Reading a Nanobody Interface Through Its Mutants

The starting design is a nanobody that lays CDR2 along a strand of its target and rests CDR3 against the target's helices. The target is an Atg14 domain-containing protein from Bacillus, possibly just one domain of it. All structures here are models, so every effect on binding is predicted rather than measured.

Target: MIDVHCDSCSNPFYIRLQEQSHVKGVIETFFVCPHCGKRTTAAVTNHEVRKKIDELKTLRLEIGRADSEKEIDILRLKVDKLKAEIDEKMTDLKQRYGKR

Starting nanobody: DVQLVESGGGLVQPGGSLRLSCAASGRNISDYLVGWFRQAPGKAREFVVAIWGGVTGHDAVSLEGRFTISRDNAKNTVYLQINSLRPEDTAVYYCASSNPFDPGRILLEDLMNYWGQGTLVTVSS

Numbering runs sequentially along each chain, without an antibody scheme. Residues belong to the binder unless marked as the target's. In CDR2, G54 and T56 pair backbones with target D7 and H5, while W52 and V55 cover target F31. In CDR3, N99 hydrogen bonds to target T91, and D110 forms a salt bridge with target R60. Each mutant is made from the best so far, the working design, and compared with it.

Q: What does H58->K + N113->V do?

A: It gives a predicted gain and becomes the working design. K58 trades histidine's hydrogen bond to target H5 for a salt bridge with target D3. V113 gives up a hydrogen bond to the backbone of target K83 and nestles against target K83, A84 and D87. Either exchange could be responsible.

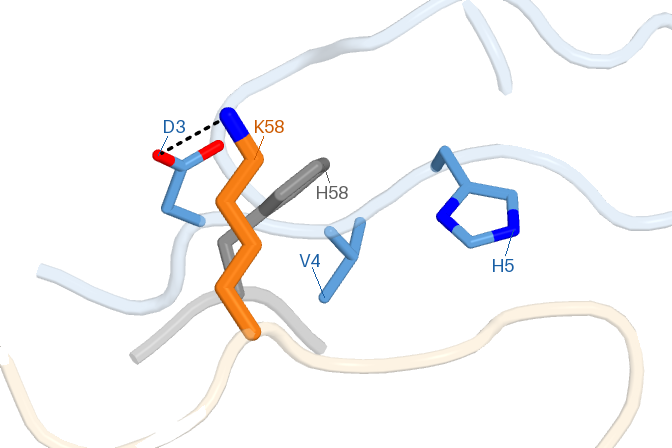
H58->K beside target D3, V4 and H5, with the old side chain gray, the new one orange and target residues blue. Each close-up shows one of several predicted models, with close polar atoms joined by dashes; a bond that most other predictions lack is treated as absent in the text.

Q: How does R27->T + G104->P + I106->V fare?

A: A large loss is predicted, and the mutant is dropped. Threonine cannot keep R27's salt bridge to target D87, and proline may constrain CDR3, but the pose is too uncertain to establish a cause.

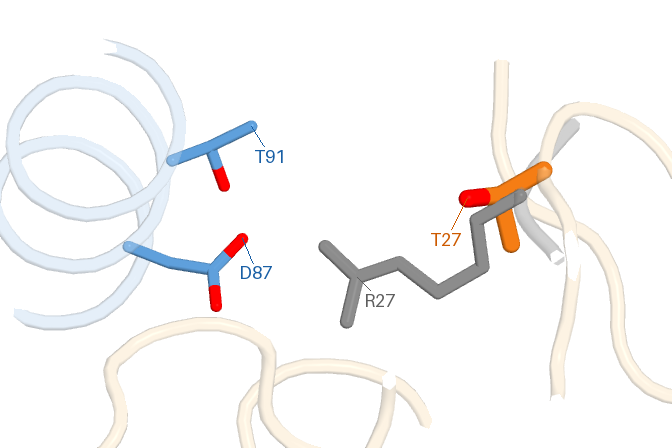
R27->T, overlaid on the earlier pose, near target D87 and T91.

Q: What about P100->F + M112->W?

A: The pair is predicted to be neutral and is not kept. F100 meets target A43 and M90, which proline only grazed. W112 keeps methionine's backbone hydrogen bond to target K83, a contact that needs no particular side chain.

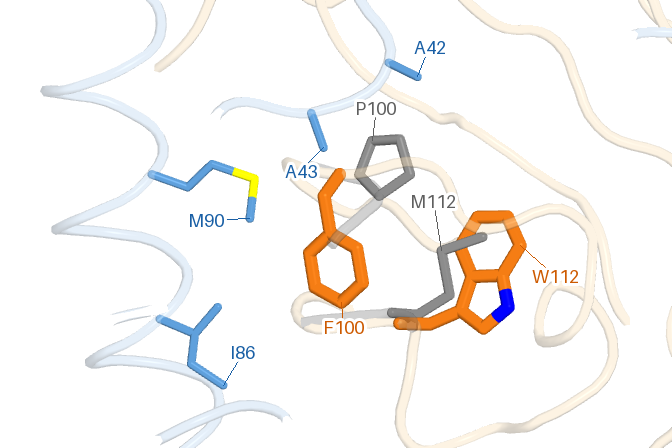
P100->F + M112->W with target A42, A43, I86 and M90.

Q: And R27->T + G53->R?

A: This is expected to be a much weaker binder, with no reliable pose, and is discarded. Arginine may crowd the spot where G53 brushed target F31 and T40. R27->T recurs, casting suspicion on it without isolating it.

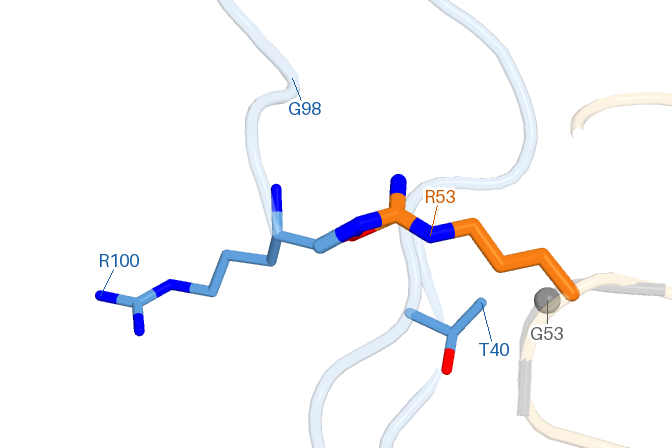
G53->R with target T40, G98 and R100.

Q: What follows from V55->I + N99->G?

A: A large predicted loss rules it out. V55 sat among target V4, F13 and F31, and N99's hydrogen bonds reached target D87, T91 and K94. Extra bulk or a looser loop might be at fault, but the model cannot place this mutant reliably.

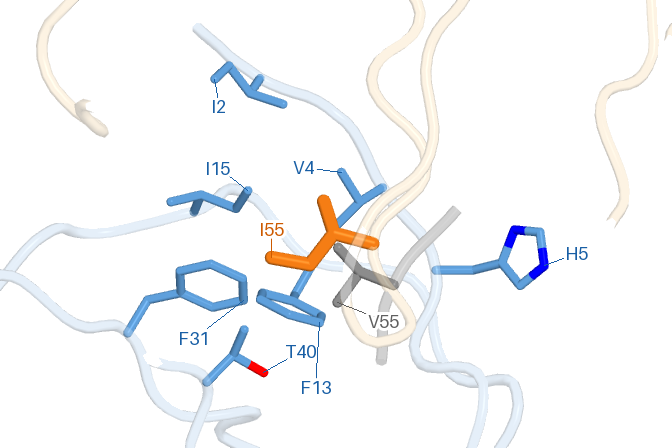
V55->I, overlaid on the earlier pose, among target V4, F13 and F31.

Q: How about P100->L + I106->P + L111->D?

A: Together they are predicted to be beneficial, and all are carried forward. L100 lies against target K83, I86 and D87, where its flexible, nonpolar side chain plausibly fits the helix better than proline. P106 and D111 make no lasting contact, though D110 gains a salt bridge with target K83.

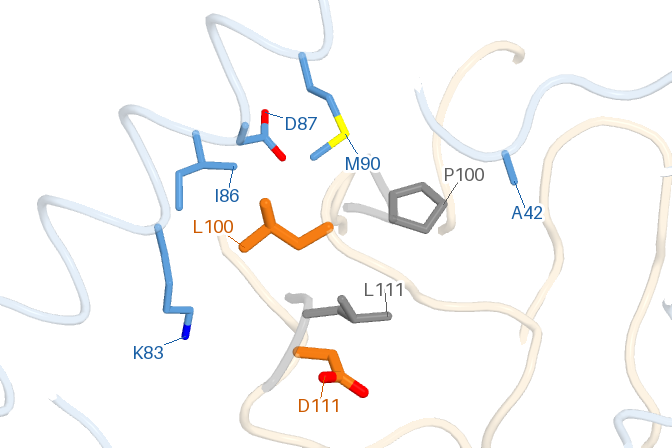
P100->L + L111->D with target K83, I86, D87 and M90.

Q: What happens with S98->N + N99->A?

A: No real change is predicted, so the working design stays. A99 loses asparagine's side-chain hydrogen bonds to target T91 and K94, but bonds to target D87 and K94 through its backbone and touches target M90. Position 98 stays peripheral. The asparagine at 99 appears replaceable here.

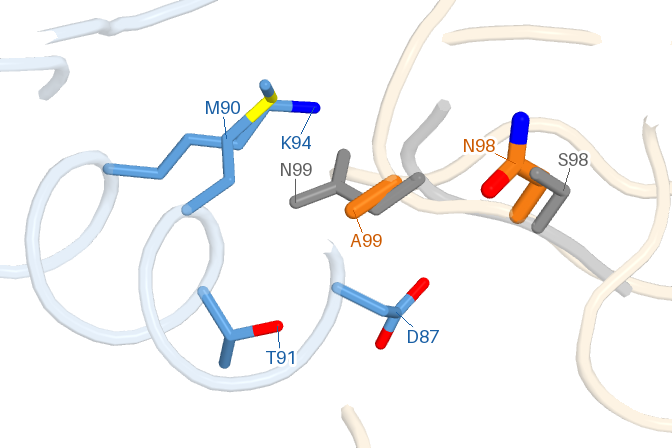
S98->N + N99->A with target D87, M90, T91 and K94.

Q: What of P103->V + G104->V?

A: The predicted effect is neutral, and neither is retained. V103 loosens proline's hold on target I15, L17 and A42, while V104 picks up target L17, perhaps compensating.

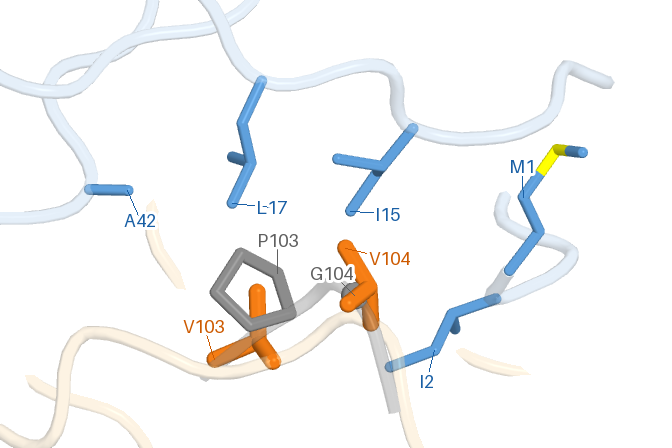
P103->V + G104->V with target I2, I15, L17 and A42.

Q: Where does W52->Y + G57->F lead?

A: To a predicted gain and a new working design. Y52 leaves target F31 and A42 for target T40 and T41, and hydrogen bonds to the backbone of target T41 and to target K94. F57 covers a hydrophobic patch, target I2, V4 and I15, that glycine left almost bare. Both look chemically well matched.

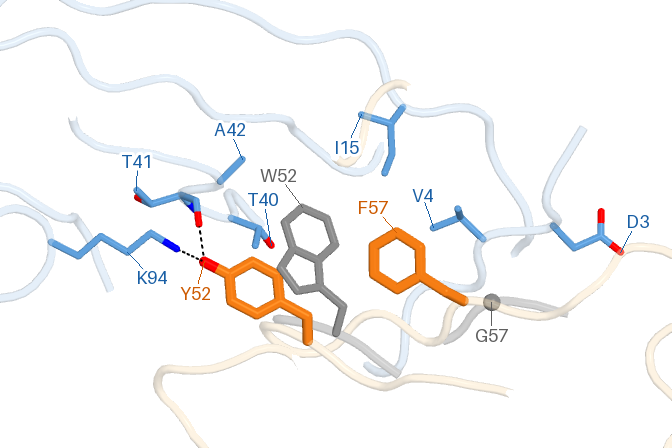
W52->Y + G57->F with target V4, I15, T40, T41 and K94.

Q: What does G53->D + D110->E bring?

A: The mutant is expected to be a stronger binder and is adopted. D53 adds a salt bridge to target K38, a natural partner for an acid. E110 loses aspartate's salt bridges to target R60 and K83 but keeps its backbone hydrogen bonds to them. The contacts point toward D53, without proving it.

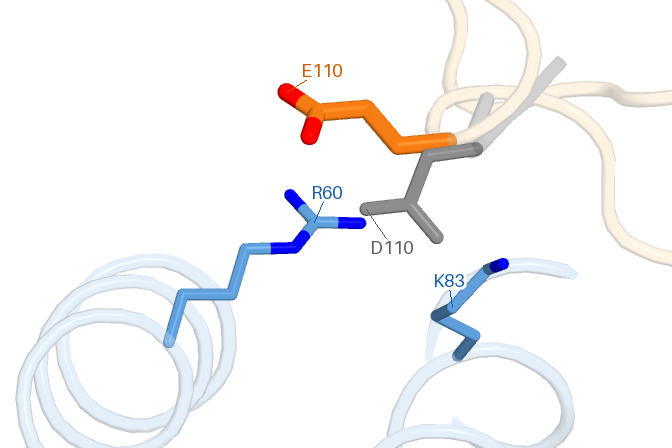
D110->E with target R60 and K83.

Q: How does D53->G + N99->S compare?

A: It is predicted to be deleterious and is set aside. G53 abandons target K38 and T40, and S99 bonds to target D87 but no longer to target T91. Since alanine was tolerated at 99, losing D53 seems the likelier cause.

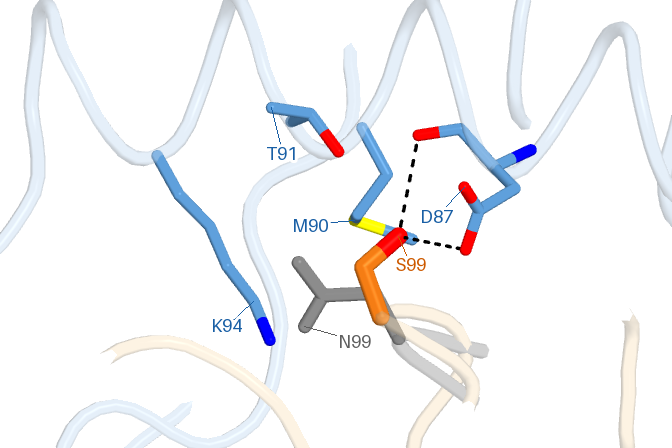
N99->S with target D87, M90, T91 and K94.

Q: And Y52->N + D102->L?

A: The predicted loss is large, and both are rejected. N52 only skims target K94, giving up tyrosine's contacts with target T40 and T41, probably for lack of reach. L102 finds no partner where aspartate grazed target L17.

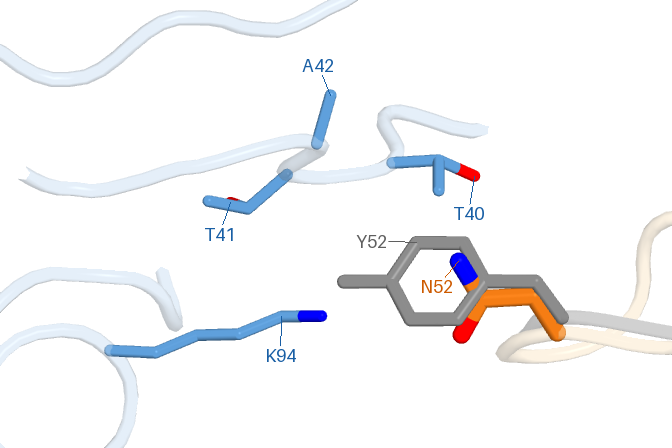
Y52->N with target T40, T41, A42 and K94.

Q: What comes of F57->V + N99->L?

A: A much weaker binder is expected, so the working design stands. V57 reaches target I2 but not target V4 or I15. L99 replaces hydrogen bonds with nonpolar contact along target D87, M90 and T91. Either could contribute.

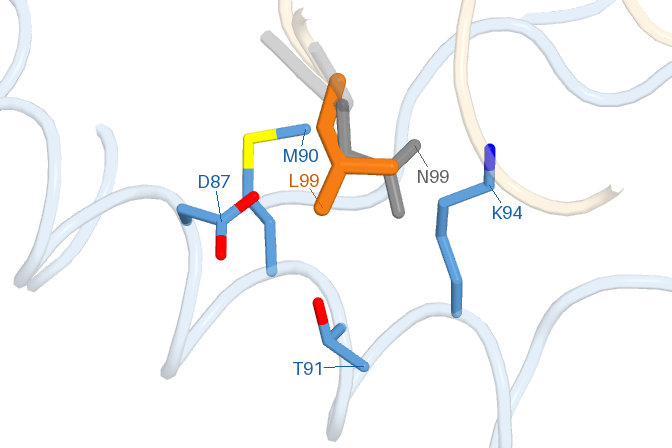
N99->L with target D87, M90, T91 and K94.

Q: What about T56->N + K58->V?

A: This is a predicted loss and goes no further. Both positions keep their backbone pairing, with target H5 and D3, but N56 lacks threonine's hydrogen bond to target D7, and D53 parts from target K38. Side chains seem to matter even along a paired strand.

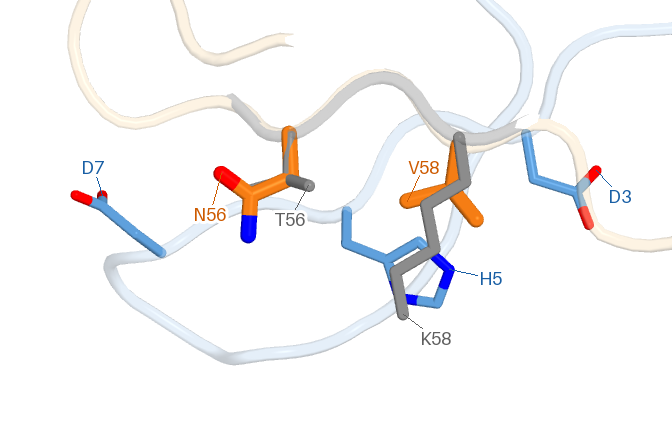
T56->N + K58->V with target D3, H5 and D7.

Q: What does Y32->T + G54->N do?

A: It is predicted to be neutral and is not taken up. T32 loses tyrosine's hydrogen bond to target T91. N54 stays paired with target D7 and leans on target K38, perhaps offsetting the salt bridge that D53 loses there.

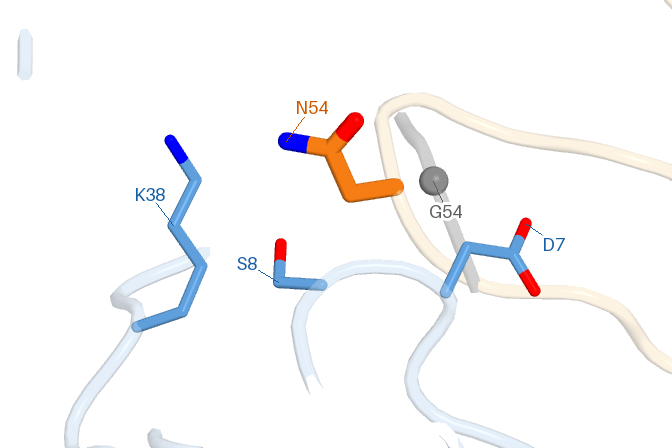
G54->N with target D7, S8 and K38.

Q: And R27->K + G54->L?

A: Predicted binding holds level, and the working design is unchanged. L54 likewise keeps the backbone pairing with target D7 and touches target K38. K27 has no stable contact, but by this stage R27 itself only brushes target D87, E88 and T91.

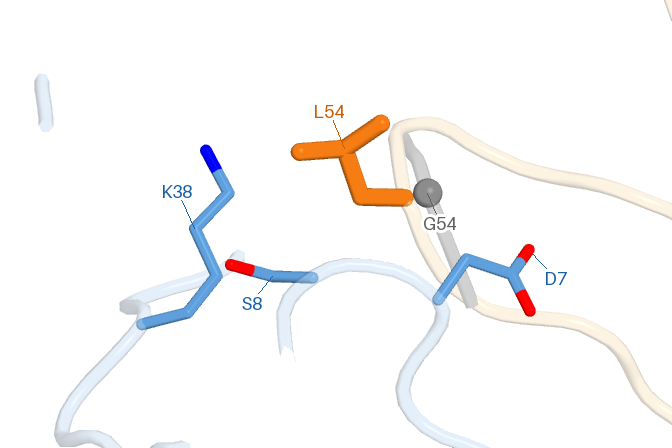
G54->L with target D7, S8 and K38.

Q: How does Y32->F + F57->I fare?

A: It is expected to be a weaker binder and is dropped. F32 loses target T91, and I57 retains only target I2 of the hydrophobic patch. Because T32 also lost target T91 in a neutral mutant, the missing ring at 57 is the stronger suspect.

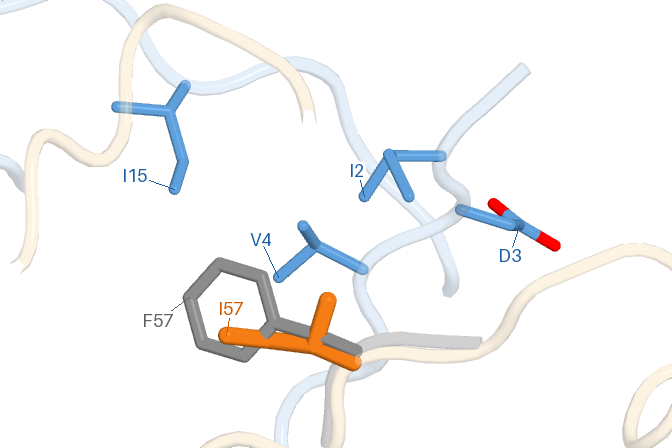
F57->I with target I2, D3, V4 and I15.

Q: What follows from Y52->F + P103->G?

A: The pair is predicted to be deleterious and is left behind. F52 still rests on target T40 and T41 but, lacking a hydroxyl, loses tyrosine's hydrogen bonds. G103 slackens contact with target L17 and A42 and may make the loop floppier.

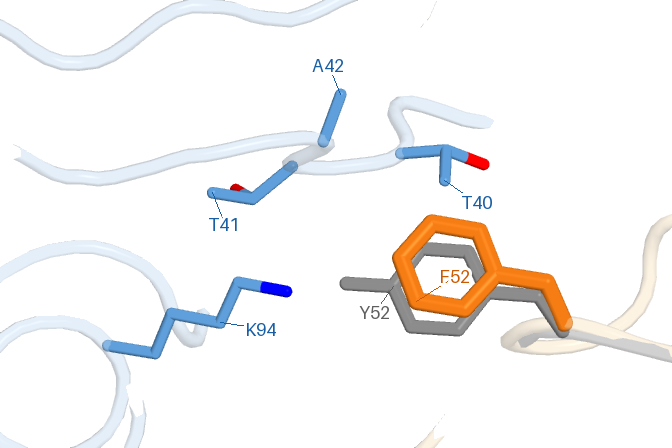
Y52->F with target T40, T41, A42 and K94.

Q: What happens with L100->F + P103->G?

A: A predicted loss results, and neither is kept. F100 shifts from target K83, I86 and D87 toward target I53 and M90, while G103 only grazes target L17. Glycine at 103 appears in both this loss and the previous one, but never alone.

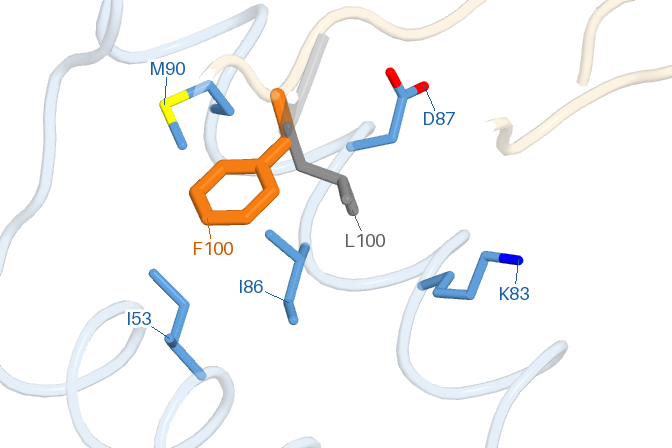
L100->F with target I53, K83, I86, D87 and M90.

The best design overall carries H58->K + N113->V, P100->L + I106->P + L111->D, W52->Y + G57->F and G53->D + D110->E. It is expected to be a much stronger binder than the start, and its interface is modeled with confidence.

Final nanobody: DVQLVESGGGLVQPGGSLRLSCAASGRNISDYLVGWFRQAPGKAREFVVAIYDGVTFKDAVSLEGRFTISRDNAKNTVYLQINSLRPEDTAVYYCASSNLFDPGRPLLEEDMVYWGQGTLVTVSS

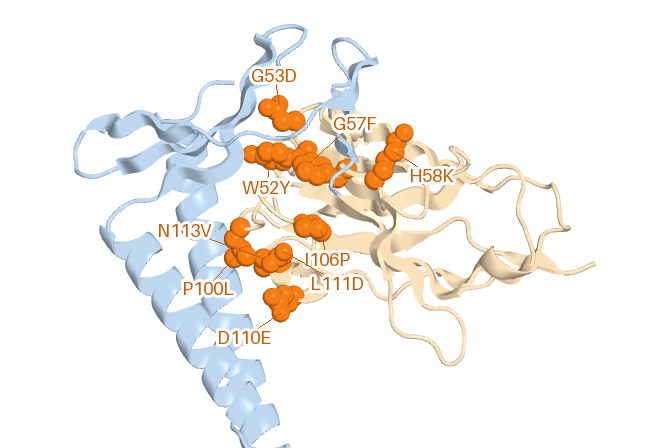
The final complex, target pale blue and binder pale orange, with side chains that differ from the start as orange spheres.

What does this target want from a binder? Since mutations came in groups, each preference is an inference. The predictions favor a CDR2 whose backbone at 54, 56 and 58 pairs with target D7, H5 and D3. Around that pairing they favor tyrosine at 52 for both ring and hydroxyl, an acid at 53 near target K38, valine at 55 against target V4 and F31, threonine at 56, and an aromatic ring at 57 over target I2, V4 and I15.

In CDR3 they favor nonpolar leucine at 100 and valine at 113 on the target helix around K83 and D87, proline at 103 by target L17 and A42, and backbone hydrogen bonds from 110 and 112 to target K83. Asparagine serves at 99, though alanine is tolerated, and 32, 54 and 112 accept some variety. The predictions argue against shrinking 57, removing the hydroxyl at 52 or putting glycine at 103. Threonine at 27, arginine at 53, isoleucine at 55 and glycine at 99 also warrant caution, as each appears only in mutants with large predicted losses and uncertain poses.